A methionine, the very first residue of its chain, marks one edge of the site explored here on the target, an addiction module toxin of the HicA family. The binder is a 125-residue nanobody, numbered straight along its chain rather than by an antibody scheme.

Target sequence: MRSREVIQLIEADGWYEVEVKGSHHQFRHPTKKGRVTVPHPKTELPKGTVRSILKQAGLIQTGSVASTSVNGGNQ

Starting nanobody: QVQLVESGGGLVQTGGSLRLSCAASGRTVSDLDMGWFRQAPGKEREFVSSIDKSYGFLFYANSVKGRFTISRDNAKNTVYLQMNSLKAEDTAVYYCAANARKGFLPLLRDYYDYWGQGTQVTVSS

Backbone model:
Amino acid sequence: MRSREVIQLIEADGWYEVEVKGSHHQFRHPTKKGRVTVPHPKTELPKGTVRSILKQAGLIQTGSVASTSVNGGNQ
Amino acid sequence: QVQLVESGGGLVQTGGSLRLSCAASGRTVSDLDMGWFRQAPGKEREFVSSIDKSYGFLFYANSVKGRFTISRDNAKNTVYLQMNSLKAEDTAVYYCAANARKGFLPLLRDYYDYWGQGTQVTVSS
Repeated sequence: MRSREVIQLIEADGWYEVEVKGSHHQFRHPTKKGRVTVPHPKTELPKGTVRSILKQAGLIQTGSVASTSVNGGNQ
Repeated sequence: QVQLVESGGGLVQTGGSLRLSCAASGRTVSDLDMGWFRQAPGKEREFVSSIDKSYGFLFYANSVKGRFTISRDNAKNTVYLQMNSLKAEDTAVYYCAANARKGFLPLLRDYYDYWGQGTQVTVSS
């Protein structure tokens, strides 16, 4: 995933850029606490970096894609 | 062609719970970005929650985080939205949406090509 795509995603949630230090773009939210930092520009961010950014933005929760119940695919 | 049918809406008191269901046909839900949106009268359709097909991340709007839970049952080809601690501001028509195209914009309305008919959720005090 490109850093631009991650920025577009958090901007859709209301995060806006407030500061740039080198390649680190910092974002704030009008109602959420803290900052989100996105390395930019990058042609690809590792999945773990994307997960960390989205978690900092409060957009995702820790967990798997499985249903809230135990996966019925347990053979 | 993907078809989506929502169910589970209704009238509930503040603090109550509902579970919405979205039954999909035409494609397997694990191959789709699946999302929930809602629209209150006089407002634009807004993002609620989604599961992305690429990474399996579970996304939530800040207004519902901690109260709503999205889940998926691949055997039933169905996505659920468990809504707890309901508030008057949650009153809206809830829409299920799906995207089969490549990309990663699960919060954006225009990202989703397929939509259900909507189910009404009304929270009374």

All structures and effects on binding come from computation, not from experiment. Each variant is made from, and compared with, the best design so far, called the current lead. Mutations are always in the nanobody.

What happens to binding when Tyr55 goes to Thr and Phe59 to Ser in CDR2, and Leu108 to Phe in CDR3? It likely goes down. Two aromatic rings leave CDR2 and one enters CDR3, but neither the start nor this variant can be placed reliably on the target, so no contact explains the drop.

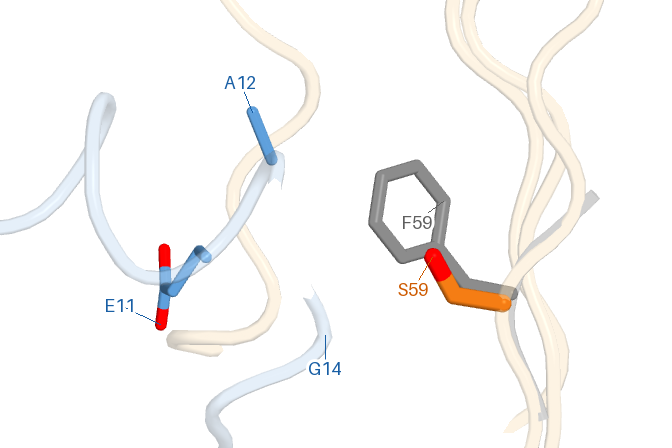
Phe59 to Ser near target Glu11, Ala12 and Gly14, with the old binder laid onto the new pose, the old side chain gray, the new one orange and target residues blue. Here and below, any dashes link polar atoms that lie close in one sampled model; only those that persist from model to model count as bonds in the text.

Does Leu105 to Arg, in CDR3, leave binding intact? Yes, predicted binding is essentially untouched. The nanobody still has no dependable position, so this says little about how the site receives a positive charge. The start remains the current lead.

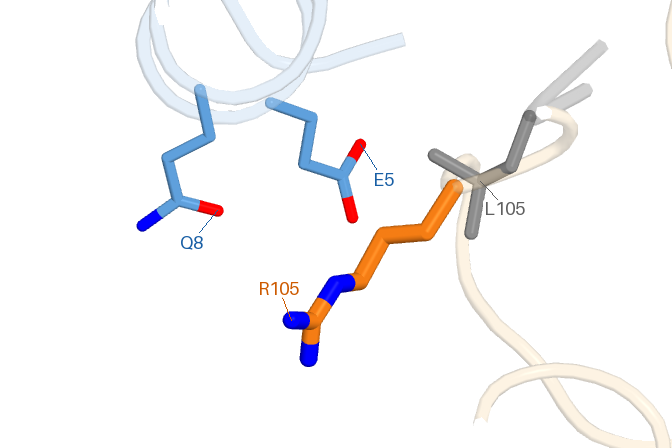
Leu105 to Arg beside target Glu5 and Gln8.

Would you expect Phe104 to His, Leu107 to Tyr and Leu108 to Glu together to improve, impair or maintain binding? They likely impair it. All three make CDR3 more polar, but without a trustworthy pose the cause stays open.

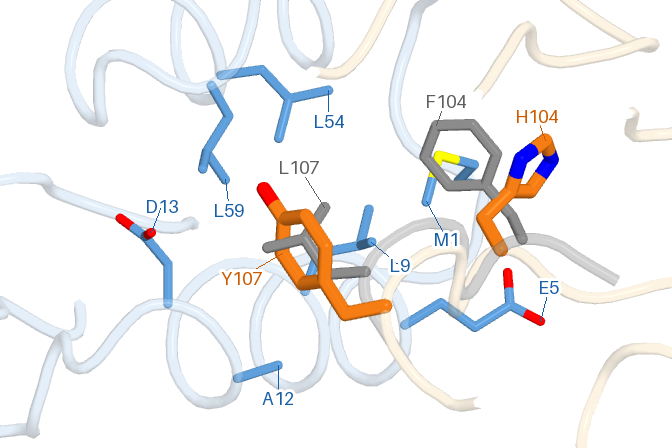
Phe104 to His and Leu107 to Tyr near target Met1, Glu5, Leu9 and Asp13.

How does binding respond to Gly56 to Asp and Leu58 to Thr in CDR2, with Pro106 to Val in CDR3? It likely goes up, and this variant becomes the current lead. A credible pose appears for the first time. Asp56 has no lasting target contact, Thr58 only brushes target Leu59, Ile60 and Gln61, and Val106 grazes target Leu9. Replacing a glycine and a proline may reshape the loops, but no single mutation can take the credit.

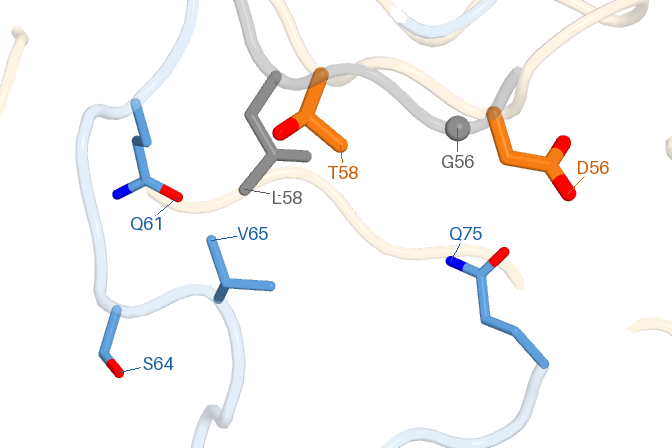
Leu58 to Thr and Gly56 to Asp near target Gln61, Ser64 and Val65.

Does Phe57 to Tyr, in CDR2, leave binding intact? No, it is predicted to impair binding. Phe57 lies against Lys47, Val50, Arg51 and Leu54 on a target helix, and with Tyr the pose becomes uncertain. The added hydroxyl probably fits poorly among these nonpolar side chains and the hydrocarbon stems of the charged ones.

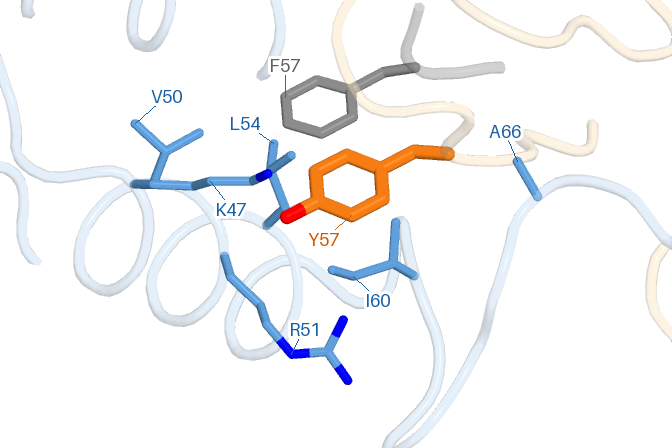
Phe57 to Tyr against target Lys47, Val50, Arg51 and Leu54.

Will Phe59 to Trp improve, impair or maintain binding? It likely impairs it severely. Phe59 nestles among target Leu9, Leu54, Leu59 and Ile60, whereas the Trp variant finds no convincing placement. This hydrophobic patch suits a phenyl ring and may lack room for the larger indole.

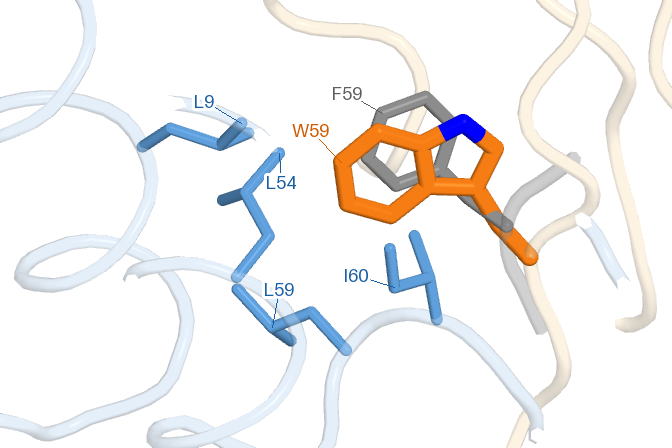
Phe59 to Trp among target Leu9, Leu54, Leu59 and Ile60.

What happens to binding in the Lys102 to Gly variant? It likely goes up, and the mutation is kept. Neither residue at this CDR3 position holds a steady contact with the target, yet the pose shifts. Binder Phe104 gains contact with target Glu5 and Gln8, while binder Phe59 loses target Leu59. The benefit seems indirect, perhaps because glycine lets the loop bend differently.

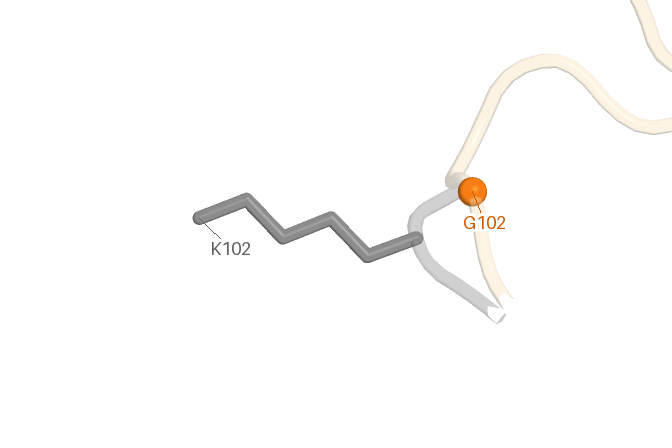
Lys102 to Gly, with the old binder laid onto the new pose and no target residue close enough to draw.

Does Ser54 to Arg, in CDR2, preserve binding? Yes, and it is predicted to improve it, so Arg54 joins the current lead. Ser54 has no stable partner, while the longer Arg just reaches target Met1, and binder Phe59 regains target Leu59. Attraction to nearby target Glu5 might contribute, though no salt bridge appears.

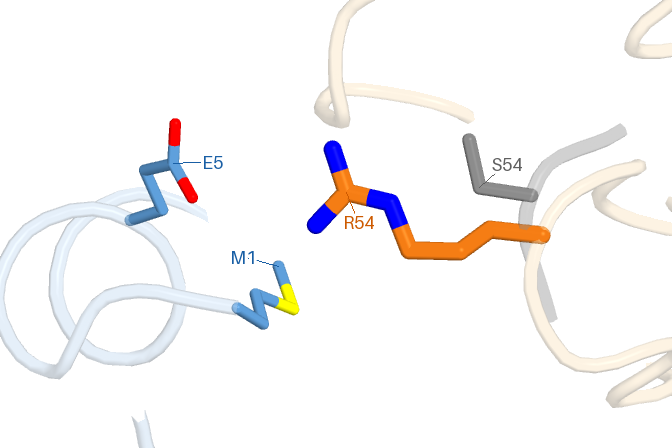
Ser54 to Arg near target Met1 and Glu5.

Would you expect Leu108 to Pro to strengthen, weaken or maintain binding? It likely weakens it. Both residues rest on target Ala12, but other contacts move. Binder Phe104 trades target Glu5 and Gln8 for Leu9 and Leu54, binder Leu105 picks up target Leu9, and framework Lys65 loses target Gln61. Proline's constrained backbone may push CDR3 into a less favorable arrangement.

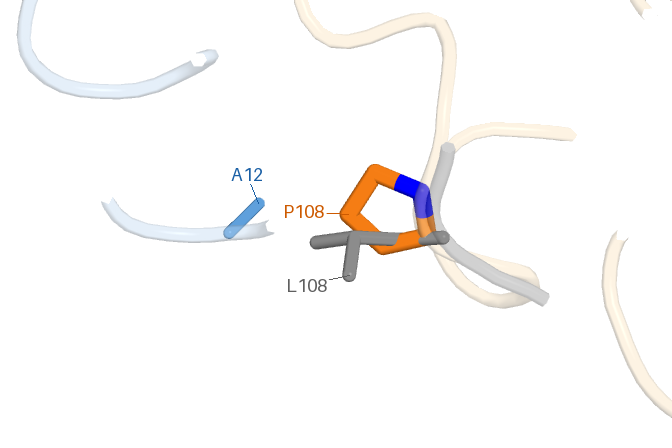
Leu108 to Pro beside target Ala12.

What does Leu105 to Thr do to binding? It likely lowers it sharply. Leu105 sits against Gln8 on the target's first helix, while Thr gives up that contact and only skims target Leu9. The shorter, more polar side chain presumably cannot cover the same surface.

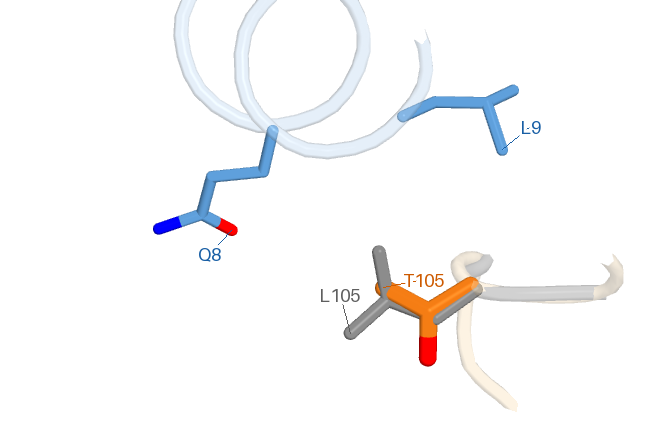
Leu105 to Thr beside target Gln8 and Leu9.

Do Arg54 to Val, Tyr55 to Val and Phe57 to Met together leave binding intact? No, predicted binding is far worse. In the current lead, Tyr55 hydrogen-bonds to the backbone of target Met1 and lies against target Met1 and Lys47. The variant removes that side chain, the Phe57 ring and the Arg54 charge, and no reliable pose remains. The blame cannot be divided among them.

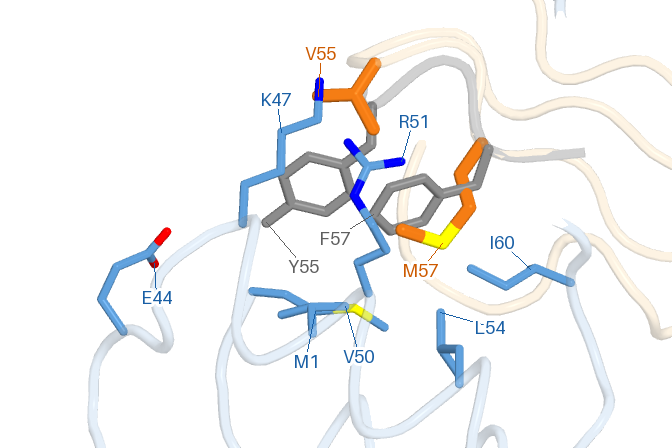
Phe57 to Met and Tyr55 to Val, laid onto the earlier design's pose, near target Met1, Lys47, Val50 and Leu54.

Will Phe57 to Leu improve, impair or maintain binding? It likely impairs it greatly. Of the target residues under the ring, Leu keeps only a faint touch on Arg51 and Leu54, and binder Tyr55 loses its hydrogen bond to target Met1. Being hydrophobic is apparently not enough here, where the reach and flat face of Phe seem to matter.

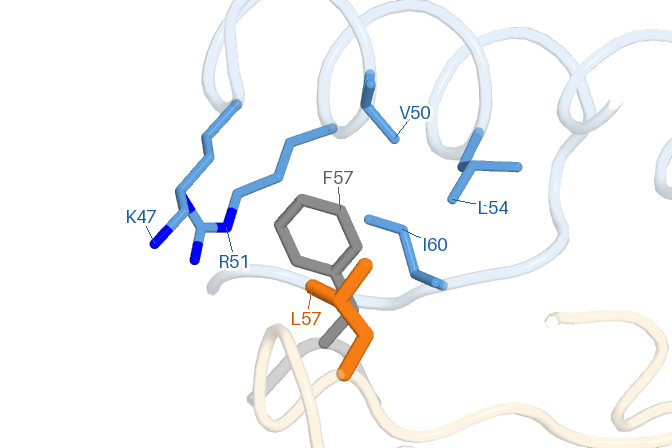
Phe57 to Leu against target Lys47, Val50, Arg51 and Leu54.

What happens to binding with Tyr55 to Val, Phe104 to Tyr and Leu107 to His? It likely falls steeply, and the nanobody's placement becomes unclear. Beforehand, Tyr55 holds target Met1 and Lys47, Phe104 covers target Met1, Glu5 and Gln8, and Leu107 meets target Leu9, Asp13 and Leu59. Losing a ring in CDR2 or adding polar groups to CDR3 could each hurt, and this variant cannot separate them.

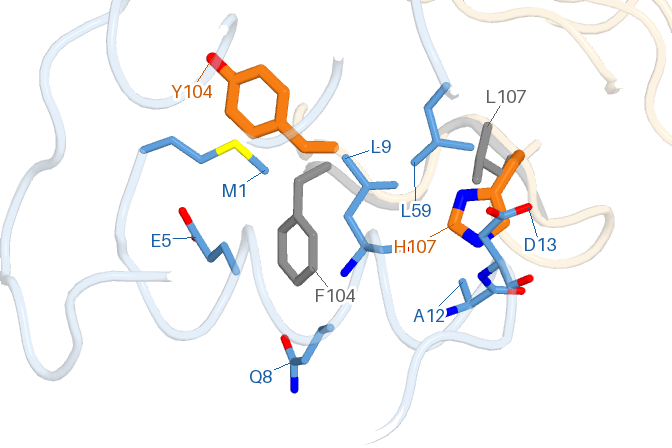
Phe104 to Tyr and Leu107 to His, laid onto the earlier design's pose, near target Met1, Glu5, Leu9 and Asp13.

Does Leu105 to Arg, now made in the current lead, leave binding intact? No, a large loss is predicted. Arg hydrogen-bonds to target Gln8 in place of leucine's packing, and binder Phe104 loses its own contact with that residue. Together with the Thr result, this suggests that nonpolar packing is worth more here than a polar group. The same mutation looks neutral in the starting design, perhaps because there is no settled interface to disturb.

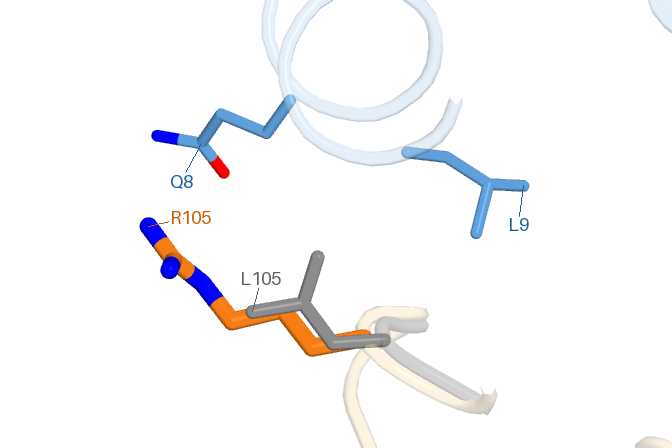
Leu105 to Arg beside target Gln8 and Leu9.

Would you expect Tyr55 to Gln to improve, impair or maintain binding? It likely impairs it badly. The ring's packing and the hydrogen bond to target Met1 give way to a backbone hydrogen bond with target Lys47. Binder Phe59 also loses target Leu59. Binder Thr58 now meets target Ala66, and binder Gly66 makes a backbone hydrogen bond to target Gln61, but these gains apparently do not compensate.

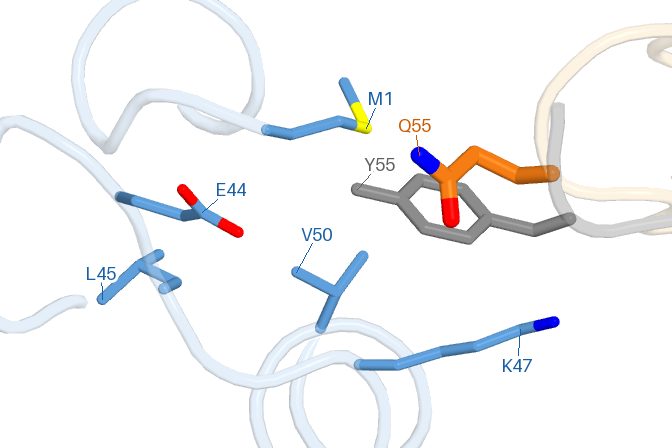
Tyr55 to Gln near target Met1, Glu44 and Lys47.

What happens to binding in the Thr58 to Leu variant? It likely goes up, and this return to the starting residue is kept. Thr only brushes the target loop at Leu59, Ile60, Gln61 and Val65. Leu settles against target Val65, a natural hydrophobic pairing, and binder Phe57 gains target Ile60. Thr58 may therefore have been a passenger in the triple variant that introduced it.

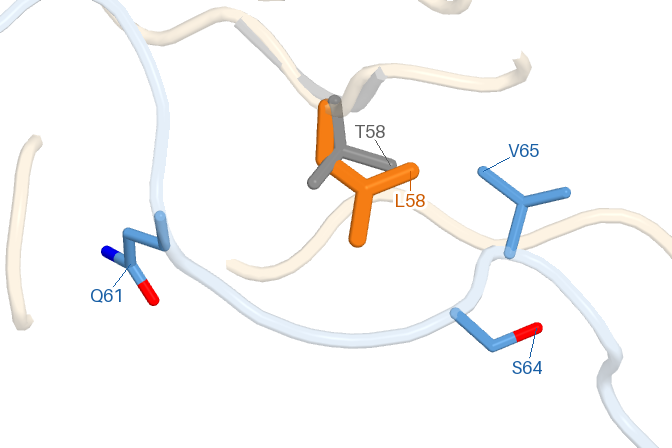
Thr58 to Leu near target Gln61, Ser64 and Val65.

Do Asp56 to Leu, Phe57 to Trp and Phe104 to Arg preserve binding? No, they are predicted to damage it heavily. In the current lead Asp56 rests on target Val65 and both phenylalanines lie against target helices, but the variant has no dependable pose. Extra bulk at 57 and a charge at 104 are plausible causes, though none of the three mutations is tested alone.

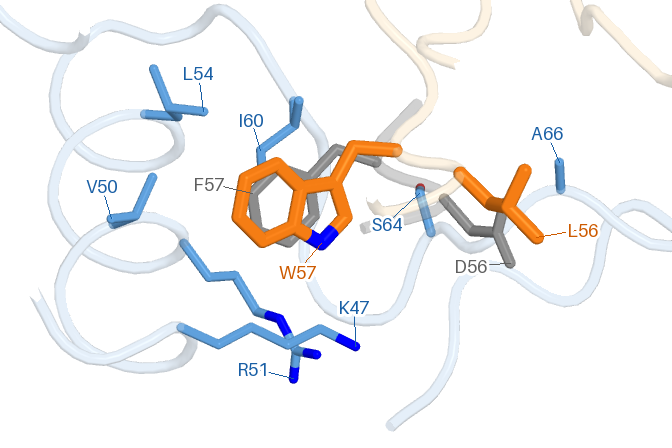
Phe57 to Trp and Asp56 to Leu near target Lys47, Arg51, Leu54 and Ser64.

Will Tyr55 to Glu strengthen, weaken or maintain binding? It likely weakens it greatly. Like Gln, Glu makes a backbone hydrogen bond with target Lys47 but loses the ring's packing and the bond to target Met1. Binder Arg54 gains a salt bridge with target Glu5, which seems a poor exchange for what tyrosine provides.

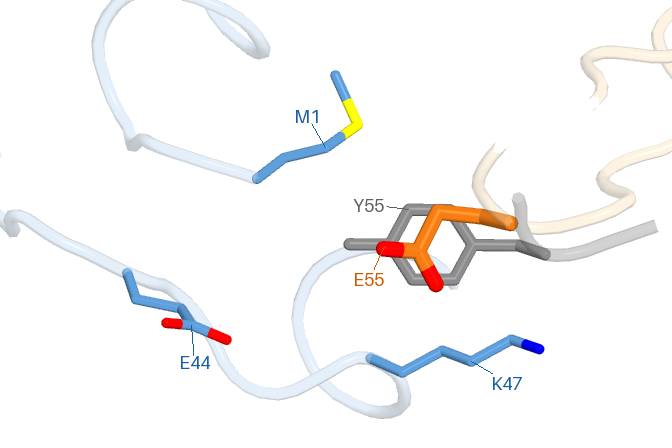
Tyr55 to Glu near target Met1, Glu44 and Lys47.

The best design overall carries Ser54 to Arg, Gly56 to Asp, Lys102 to Gly and Pro106 to Val, with Leu58 restored. It is predicted to bind far better than the start, with moderate confidence in the modelled interface.

Final nanobody: QVQLVESGGGLVQTGGSLRLSCAASGRTVSDLDMGWFRQAPGKEREFVSSIDKRYDFLFYANSVKGRFTISRDNAKNTVYLQMNSLKAEDTAVYYCAANARGGFLVLLRDYYDYWGQGTQVTVSS

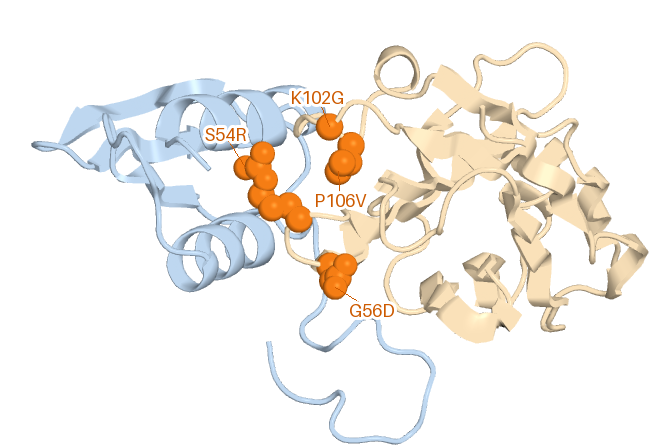
The whole final complex, with the target pale blue, the binder pale orange and side chains that differ from the start as orange spheres.

The predictions favor a binder with an aromatic CDR2. Tyr55 offers target Met1 both a ring and a hydrogen bond, Phe57 lies along the target helix from Lys47 to Leu54, and Phe59 fills the patch of target Leu9, Leu54, Leu59 and Ile60. Leu58 adds nonpolar contact with target Val65. The framework helps as well, with Tyr60 and Lys65 hydrogen-bonding to the target backbone at Leu59 and Gly58, respectively.

In CDR3, the predictions favor hydrophobic Phe104, Leu105, Leu107 and Leu108 along the target's first helix, although 104 and 107 are changed only in combinations. Gains come from around this core, such as Gly at 102 and Arg at 54. The changes to avoid are Gln or Glu at 55, a smaller or hydroxylated side chain at 57, a larger ring at 59, polar residues at 105 and proline at 108. On this target, a new hydrogen bond or salt bridge is not predicted to make up for lost packing.